# Antibody changes against a MerR-type HTH protein

The target was an HTH merR-type domain-containing protein from Lachnospiraceae.

Target sequence (residues unprefixed): MKIKDVEKQVGISKANIRFYEEEGLIHPARNQENNYREYSESDVEQLREIKKLRLIGIPVQEIKDIYENRLRLYRKHYLTD

Starting Fv (heavy chain H: and light chain L:, each numbered sequentially): VH: QVQLVQSGAEVKKPGSSVKVSCKASGGTFNMLIASWVRQAPGQGLEWMGWIILLLDMTNYAQKFQGRVIITADESSNTAYMELNSLKSEDTAVYYCAKIVTLTDDDDYLGESSVIAIWGQGTMVTVSS VL: DIVLTQTPLSLPVSLGDQASISCRSSQSLVDSYGNNRLHWYLQKPGQSPKLLIYKASNRASGVPDRFSGSGSGTDFTLKISRVEAEDLGVYFCSQFSFSRPYTFGAGTKLELK

Predicted structure:
């Protein structure tokens, strides 16, 4: 899915989608033939979640913090063996 | 104007459990993001945990891990804190608190989340 | 965990005095965008804490301009230019992030001499 299609489907501007990539909140792949960004279903779902968090007023820095904490909790659970 | 109204004071025996409720009323605020903080008599503030209901995500202070359960109900706009295996040192006032976002400019990079709205507190006394 | 150290723990004053309370953090509280995530609360006797200052230096709504906050990184100060009776109580500094436990300073009791 290209950035234009993601913008329509999720309702986030292309500028904000690129900003979230720059901040490390999403990591879209690059198409090897044309070097355009390709957004997976996982990327789209993460963008939907970011949009919801922004709508309830959570700052971008705190979204970064939430995802850092969620990753840490996942690693702890996964590695408790 | 948003207010957080907590359930009434409780007296408990050691080894029992307590569940404190916190209902948000007024305005458009809800309990999708809430935190719990306690204060033993004459002591400072101690964070217990938070919930982000939208993400089905909770985080507890290490001290309370395994004893505390924080939940929320979006339809009733109410958050809950349950503390199990009560000890006398759990005697404290328990506060719910709402995290809000504040900014000093139009730039969303200047936004910060802060605990800004506190419930009236619920005294929980644990004695034999 | 981030430790917040407040000094003094007790601050006796006369009404009309200036007051100054220090909060030192064990780690820098600056976020990726330059915000100092250090906040100040007042708890009056028998009441819940109330937010006074957010992001080190911004007064919360309804807070009189005799309250001012300053500092950055690890060293922060709350000042009251002329103490009034309604200012008596316990002042807490606090730091907040979803990536780590919330922590509070031990508090500074502002009380009459």
């Amino acid at each position: 899915m290209k950035i234009k299609d993601v913008e329509k489907q999720v309702g986030i501007s292309k500028a904000n989608i690129r900003f979230y990539e720059e901040e490390g909140l999403i990591h879209p792949a690059r198409n090897q033939e044309n070097n355009y960004r390709e957004y997976s279903e996982s990327d789209v779902e993460q963008l939907r979640e970011i949009k919801k968090l922004r709508l309830i007023g959570i700052p971008v820095q705190e979204i970064k913090d939430i995802y850092e904490n969620r990753l840490r909790l996942y690693r702890k659970h996964y590695l408790t063996d | 104007q948003v207010q957080l109204v907590q359930s009434g004071a409780e007296v408990k025996k050691p080894g029992s459990s307590v569940k404190v409720s916190c209902k948000a009323s007024g305005g458009t605020f809800n309990m999708l993001i809430a935190s719990w903080v306690r204060q033993a008599p004459g002591q400072g503030l101690e964070w217990m945990g938070w919930i982000i209901l939208l993400l089905d995500m909770t985080n507890y202070a290490q001290k309370f891990q395994g004893r505390v359960i924080i939940t929320a109900d979006e339809s009733s706009n109410t958050a809950y804190m349950e503390l199990n295996s009560l000890k006398s040192e759990d005697t404290a006032v328990y506060y719910c608190a709402k995290i809000v976002t504040l900014t000093d400019d139009d730039d969303y990079l200047g936004e910060s989340s802060v605990i800004a709205i506190w419930g009236q507190g619920t005294m929980v006394t644990v004695s034999s | 965990d981030i430790v917040l150290t407040q000094t003094p723990l007790s601050l006796p004053v006369s009404l009309g005095d200036q007051a100054s309370i220090s909060c030192r953090s064990s780690q820098s509280l600056v976020d990726s965008y330059g915000n100092n995530r250090l906040h100040w609360y007042l708890q009056k006797p028998g009441q819940s804490p109330k937010l006074l200052i957010y992001k080190a230096s911004n007064r919360a709504s309804g807070v009189p301009d005799r309250f001012s906050g300053s500092g950055s990184g690890t060293d922060f100060t709350l000042k009251i230019s002329r103490v009034e009776a309604e200012d008596l109580g316990v002042y807490f500094c606090s730091q907040f992030s979803f990536s780590r436990p919330y922590t509070f300073g031990a508090g500074t009791k502002l009380e009459l001499k």

All structures and binding effects here were computed, not measured.

## 1. L:Ser32Ile/L:Phe98Val

L:Ser32 hydrogen-bonded to Gln61 and Lys64, while L:Phe98 lay against Glu62, Asp65 and Ile66. The substitutions were predicted to reduce affinity, and no reliable binding mode emerged. Losing either the hydroxyl or the broad aromatic face could have been responsible.

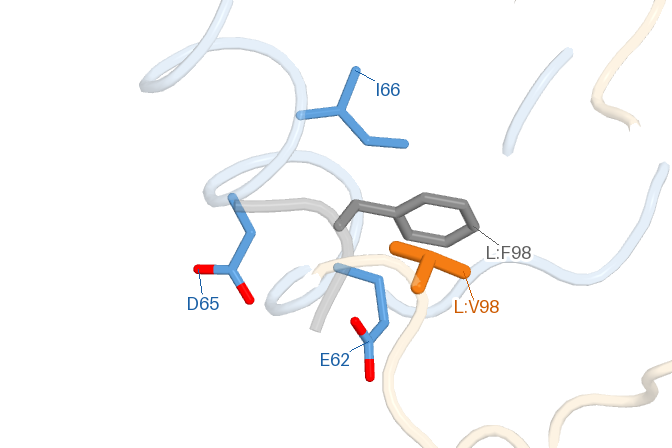
L:Phe98Val beside Glu62, Asp65 and Ile66, with the old side chain gray, the new one orange and target residues blue. Only one of the repeated predictions is pictured each time, with dashes for its possible hydrogen bonds; some don't hold up in repeat predictions, and the text doesn't count them.

## 2. H:Ser113Asn/L:Ser97Tyr

H:Ser113 rested on Glu62, and L:Ser97 hydrogen-bonded to Asp65. With these changes, modelled association seemed to deteriorate. The complex could not be placed confidently; one of the larger side chains may have fitted poorly against this acidic patch.

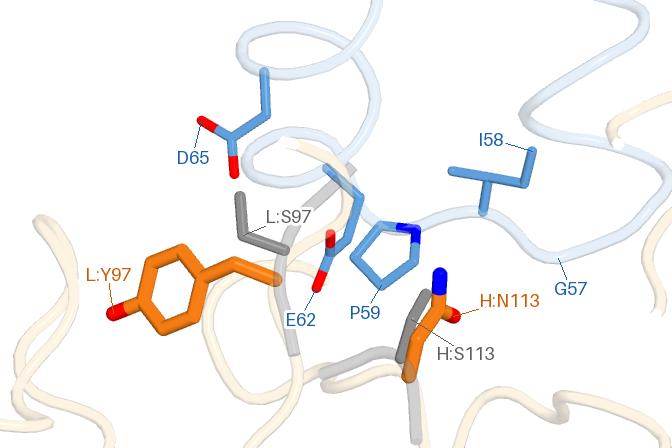
H:Ser113Asn/L:Ser97Tyr near Pro59, Glu62 and Asp65.

## 3. H:Met57Leu/L:Arg37Tyr

H:Met57 contacted Asn69 and Arg70, and L:Arg37 formed salt bridges with Glu62 and Asp65. Predicted recognition was poorer in this variant, whose orientation was uncertain. Removing a positive charge beside the carboxylates was a plausible cause, though branched leucine may also have been unsuitable.

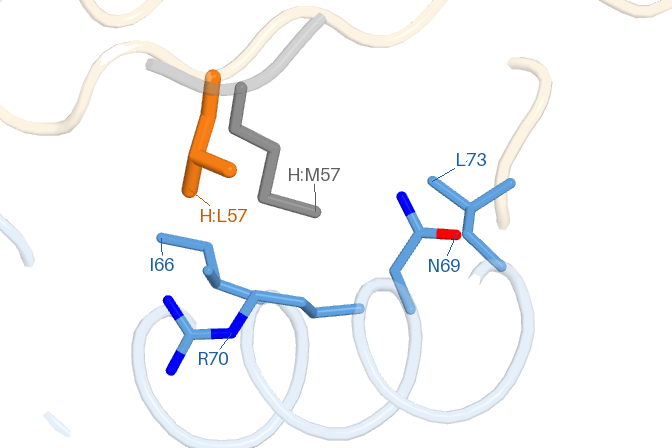
H:Met57Leu, superimposed on the parent's pose, near Ile66, Asn69 and Arg70.

## 4. H:Leu32Arg/L:Asp31Gln

H:Leu32 grazed Ile56, and L:Asp31 packed against Gln61. The pair lowered predicted affinity. H:Arg32 settled onto Ile56, but L:Gln31 only brushed Gln61 and Glu62. L:Ser32 lost its backbone bond to Gln61 and L:Tyr33 its packing on Glu23, suggesting that CDR-L1 had loosened.

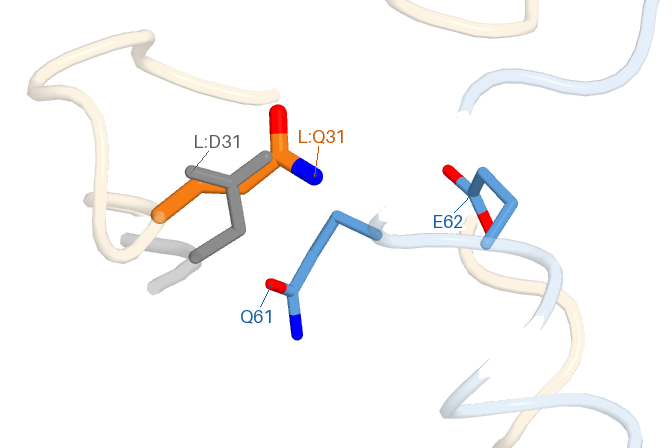
L:Asp31Gln beside Gln61 and Glu62.

## 5. H:Ile33Tyr/L:Tyr33Asn

H:Ile33 touched Ile58. L:Tyr33 hydrogen-bonded to Glu23 and covered Val60 and Gln61. With both replaced, association appeared to weaken in the model. H:Tyr33 met Ile56 instead, while L:Asn33 scarcely reached Gln61. Asparagine was probably too short to span the surface that tyrosine had.

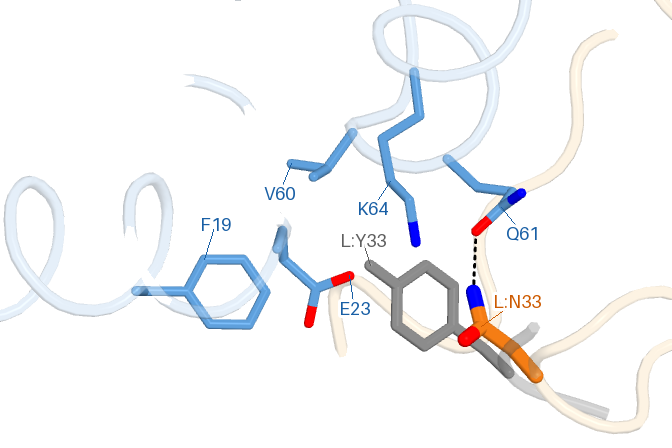
L:Tyr33Asn near Glu23, Val60 and Gln61.

## 6. H:Tyr108Ala/L:Phe96Tyr

H:Tyr108 sat against Phe19 and Val60, whereas L:Phe96 skimmed Glu62. Predicted recognition was intact. Neither new residue kept a steady contact, so the packing at Phe19 apparently contributed little. The parent sequence stayed unchanged.

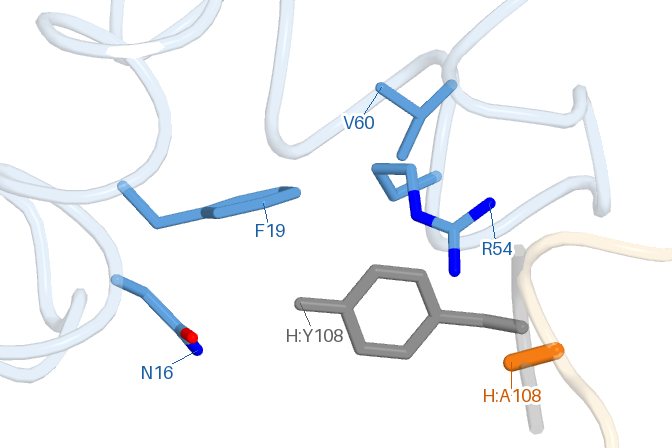
H:Tyr108Ala near Phe19 and Val60.

## 7. H:Tyr108Leu/H:Ser112Thr

This candidate replaced the same tyrosine on Phe19 and Val60, along with H:Ser112 at the edge of Pro59. The substitutions were about neutral for predicted affinity and were not kept. Leucine preserved the hydrophobic packing, and threonine brushed Pro59 and Glu62. Both positions looked tolerant.

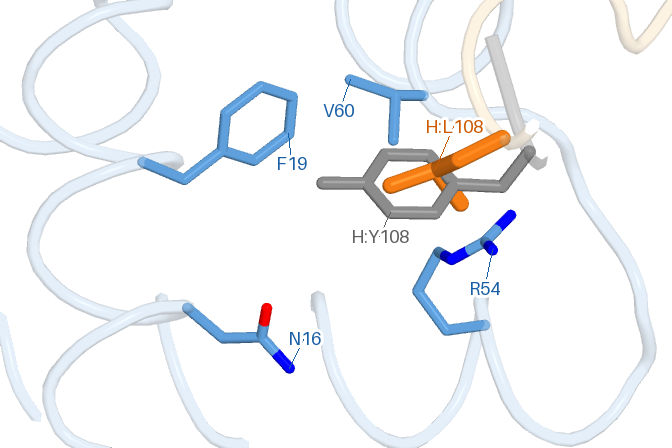
H:Tyr108Leu near Phe19 and Val60.

## 8. H:Ile52Leu/H:Asp106Asn

H:Ile52 in CDR-H2 contacted Ile66, while H:Asp106 in CDR-H3 had no stable partner. Modelled association seemed to improve, and this became the parent sequence. Leucine stayed on Ile66, asparagine remained unengaged, and H:Leu32 now packed against Ile56. A better hydrophobic fit or the removal of a negative charge may have helped, but the contacts did not settle which.

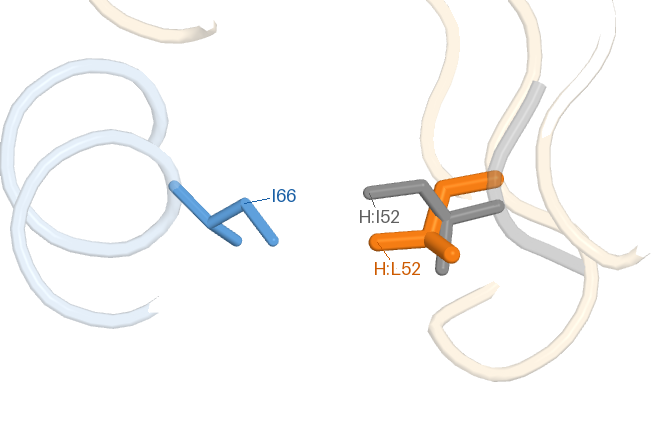
H:Ile52Leu beside Ile66.

## 9. H:Ala34Ile/L:Tyr33Asn

H:Ala34 made no lasting target contact. L:Tyr33 now hydrogen-bonded to Lys64 as well as Glu23. Predicted recognition was far poorer, with no dependable placement of the antibody. Beyond the loss of tyrosine, isoleucine may have crowded the base of CDR-H1.

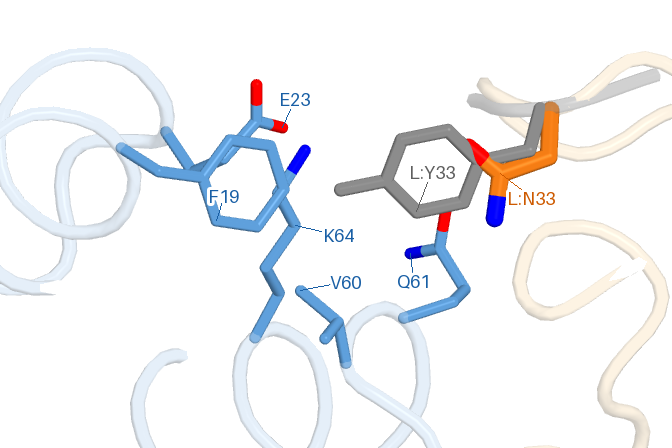
L:Tyr33Asn, superimposed on the parent's pose, near Glu23, Val60, Gln61 and Lys64.

## 10. H:Ser112Ile/L:Ala60Phe

H:Ser112 lay marginally against Pro59, and L:Ala60 in CDR-L2 did not engage the target. The substitutions left predicted affinity about the same and were not adopted. Isoleucine still only grazed Pro59 and phenylalanine found no partner, so the added bulk apparently went unused.

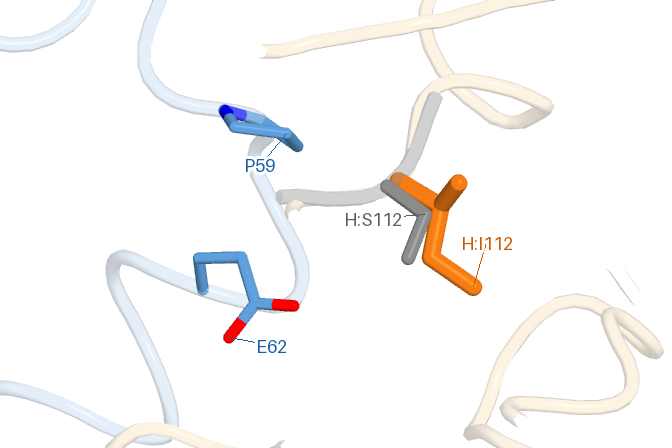
H:Ser112Ile near Pro59 and Glu62.

## 11. H:Asn59Phe/L:Ser97Arg

H:Asn59 just reached Asn69, and L:Ser97 hydrogen-bonded to Asp65. With these changes, association seemed stronger in the model, and both entered the parent sequence. H:Phe59 packed against Asn69 and Leu73. L:Arg97 formed a salt bridge with Asp65, while L:Arg37 lost its own to that residue.

Added hydrophobic coverage and charge pairing could each have contributed. Unlike the tyrosine tried at L:97, arginine offered flexibility and a complementary charge.

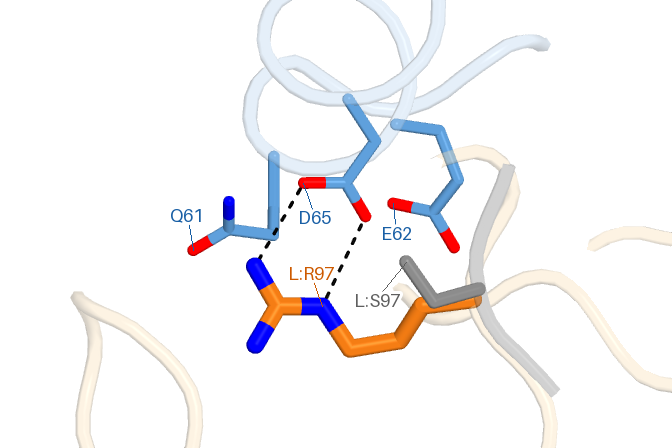
L:Ser97Arg near Gln61, Glu62 and Asp65.

## 12. H:Thr101Leu/L:Phe98Leu

H:Thr101 hydrogen-bonded to the Gly57 backbone and touched Pro59. L:Phe98 covered Glu62, Asp65 and Ile66, with a backbone bond to Asn69. Predicted recognition was poorer. H:Leu101 packed without the hydrogen bond, and L:Leu98 met only Ile58 and Glu62. CDR-H2 also lost its hold on Asn69. Aliphatic packing seemed an inadequate replacement for the hydroxyl, the ring or both.

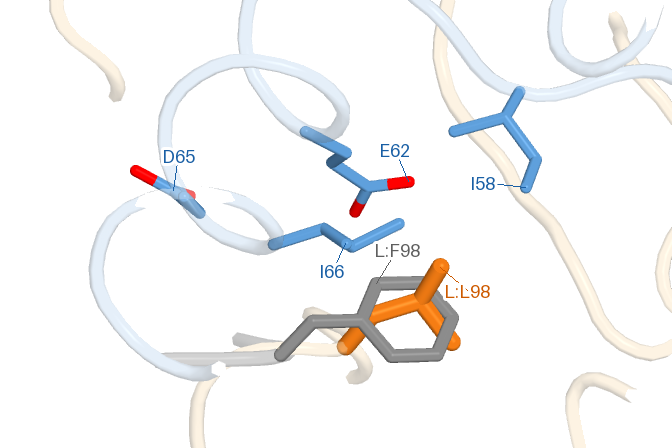
L:Phe98Leu among Ile58, Glu62, Asp65 and Ile66.

## 13. H:Leu32His/H:Ser112Ile

H:Leu32 rested on Ile56, and H:Ser112 skimmed Pro59 and Glu62. The substitutions enhanced predicted affinity and were carried into the parent sequence. Both new residues kept the old partners, and H:Ser113 lost a hydrogen bond to Glu62, so the contacts did not explain the gain. Candidate 10 hinted that histidine mattered more, although its background and accompanying change differed.

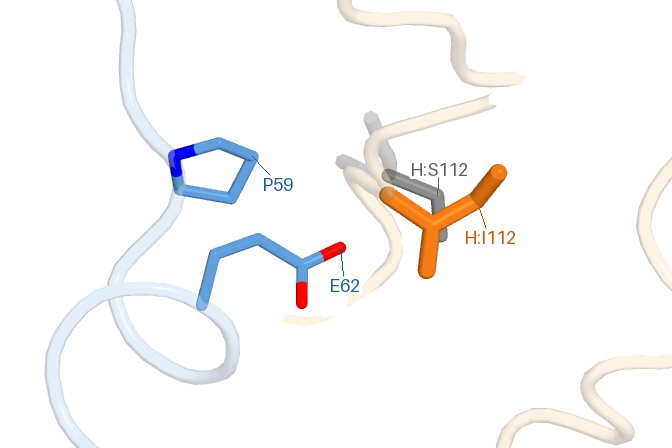
H:Ser112Ile beside Pro59 and Glu62.

## 14. H:Ala34Ile/H:Thr101Val

H:Ala34 had no steady partner, while H:Thr101 bonded to the Gly57 backbone. Modelled association seemed to deteriorate sharply. Valine, threonine's shape without the hydroxyl, retained only Pro59. H:Ile34 stayed off the target, but its neighbours lost Ile56 and Ile58, and the salt bridge from H:Glu111 to Arg54 broke. The missing hydrogen bond, a displaced CDR-H1 or both could account for this.

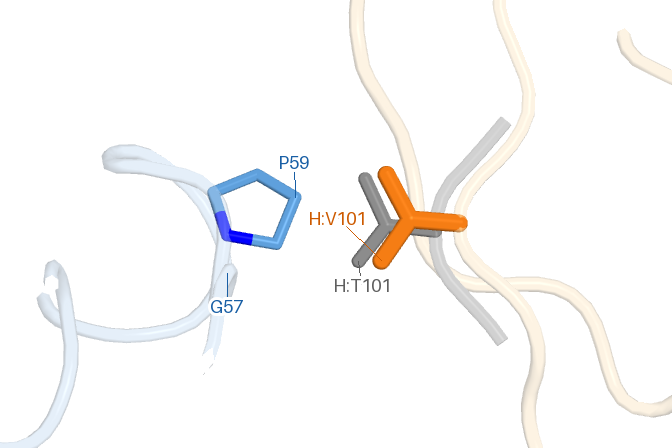
H:Thr101Val beside Gly57 and Pro59.

## 15. H:Leu52Ile/H:Ile112Pro

H:Leu52 contacted Ile66, and H:Ile112 lightly touched Pro59 and Glu62. Predicted recognition was much poorer, and no trustworthy complex resulted. Because isoleucine at H:52 had supported a defined interface earlier, proline was the stronger suspect: its constrained backbone may have distorted CDR-H3.

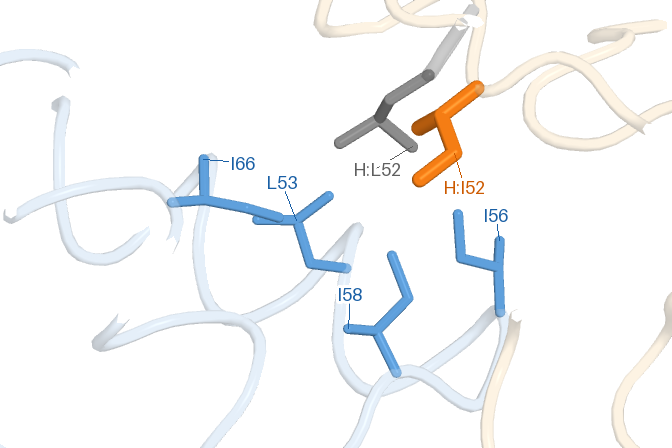
H:Leu52Ile near Leu53, Ile56, Ile58 and Ile66.

## 16. H:Val114Ala/L:Tyr33Asn

H:Val114 had no persistent target contact. L:Tyr33 bonded to Glu23 and spread across Val60, Gln61 and Lys64. The substitutions greatly reduced predicted affinity. H:Ala114 remained unengaged, asparagine merely brushed Gln61, and L:Ser32 lost its backbone bond there. Every candidate carrying L:Tyr33Asn had fared worse, which implicated the tyrosine's loss, though it was never tested alone.

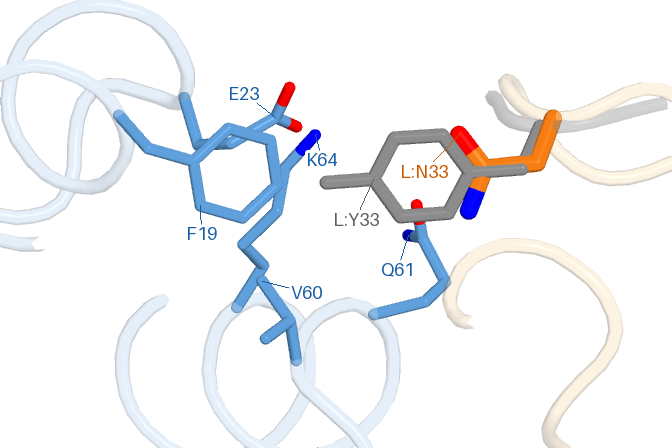
L:Tyr33Asn near Glu23, Val60, Gln61 and Lys64.

## What the predictions favored

Candidate 13 was the best design, with a confidently modelled interface and far better predicted binding than the start. It carried H:Leu32His/H:Ile52Leu/H:Asn59Phe/H:Asp106Asn/H:Ser112Ile/L:Ser97Arg.

Final sequence: VH: QVQLVQSGAEVKKPGSSVKVSCKASGGTFNMHIASWVRQAPGQGLEWMGWILLLLDMTFYAQKFQGRVIITADESSNTAYMELNSLKSEDTAVYYCAKIVTLTDDNDYLGEISVIAIWGQGTMVTVSS VL: DIVLTQTPLSLPVSLGDQASISCRSSQSLVDSYGNNRLHWYLQKPGQSPKLLIYKASNRASGVPDRFSGSGSGTDFTLKISRVEAEDLGVYFCSQFRFSRPYTFGAGTKLELK

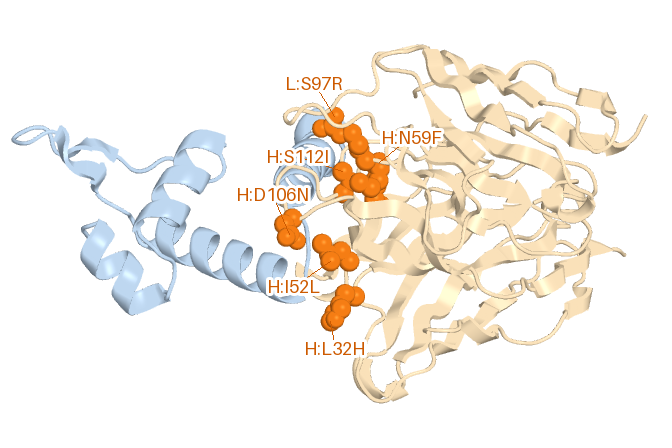
The final complex, with the target pale blue, the binder pale orange and side chains differing from the start as orange spheres.

Changes always came in pairs, so individual preferences remained inferences. On the heavy chain, the predictions favored nonpolar coverage of Leu53, Ile56, Ile58, Ile66 and Leu73, supplied by H:Ile33, H:Leu52, H:Leu54, H:Leu55, H:Met57 and H:Phe59, with the ring of H:His32 on Ile56. They also favored keeping the H:Thr101 hydroxyl at the Gly57 backbone and the H:Glu111 carboxylate at Arg54.

On the light chain, they favored arginines at L:37 and L:97 opposite Glu62 and Asp65, aromatic rings at L:33 and L:98, and a small hydrogen-bonding side chain at L:32 beside Gln61 and Lys64.

H:108 tolerated smaller side chains, and H:112 accepted serine, threonine or isoleucine. The predictions argued against shrinking L:Tyr33 or L:Phe98, removing the H:Thr101 hydroxyl, enlarging H:Ala34, or placing proline at H:112.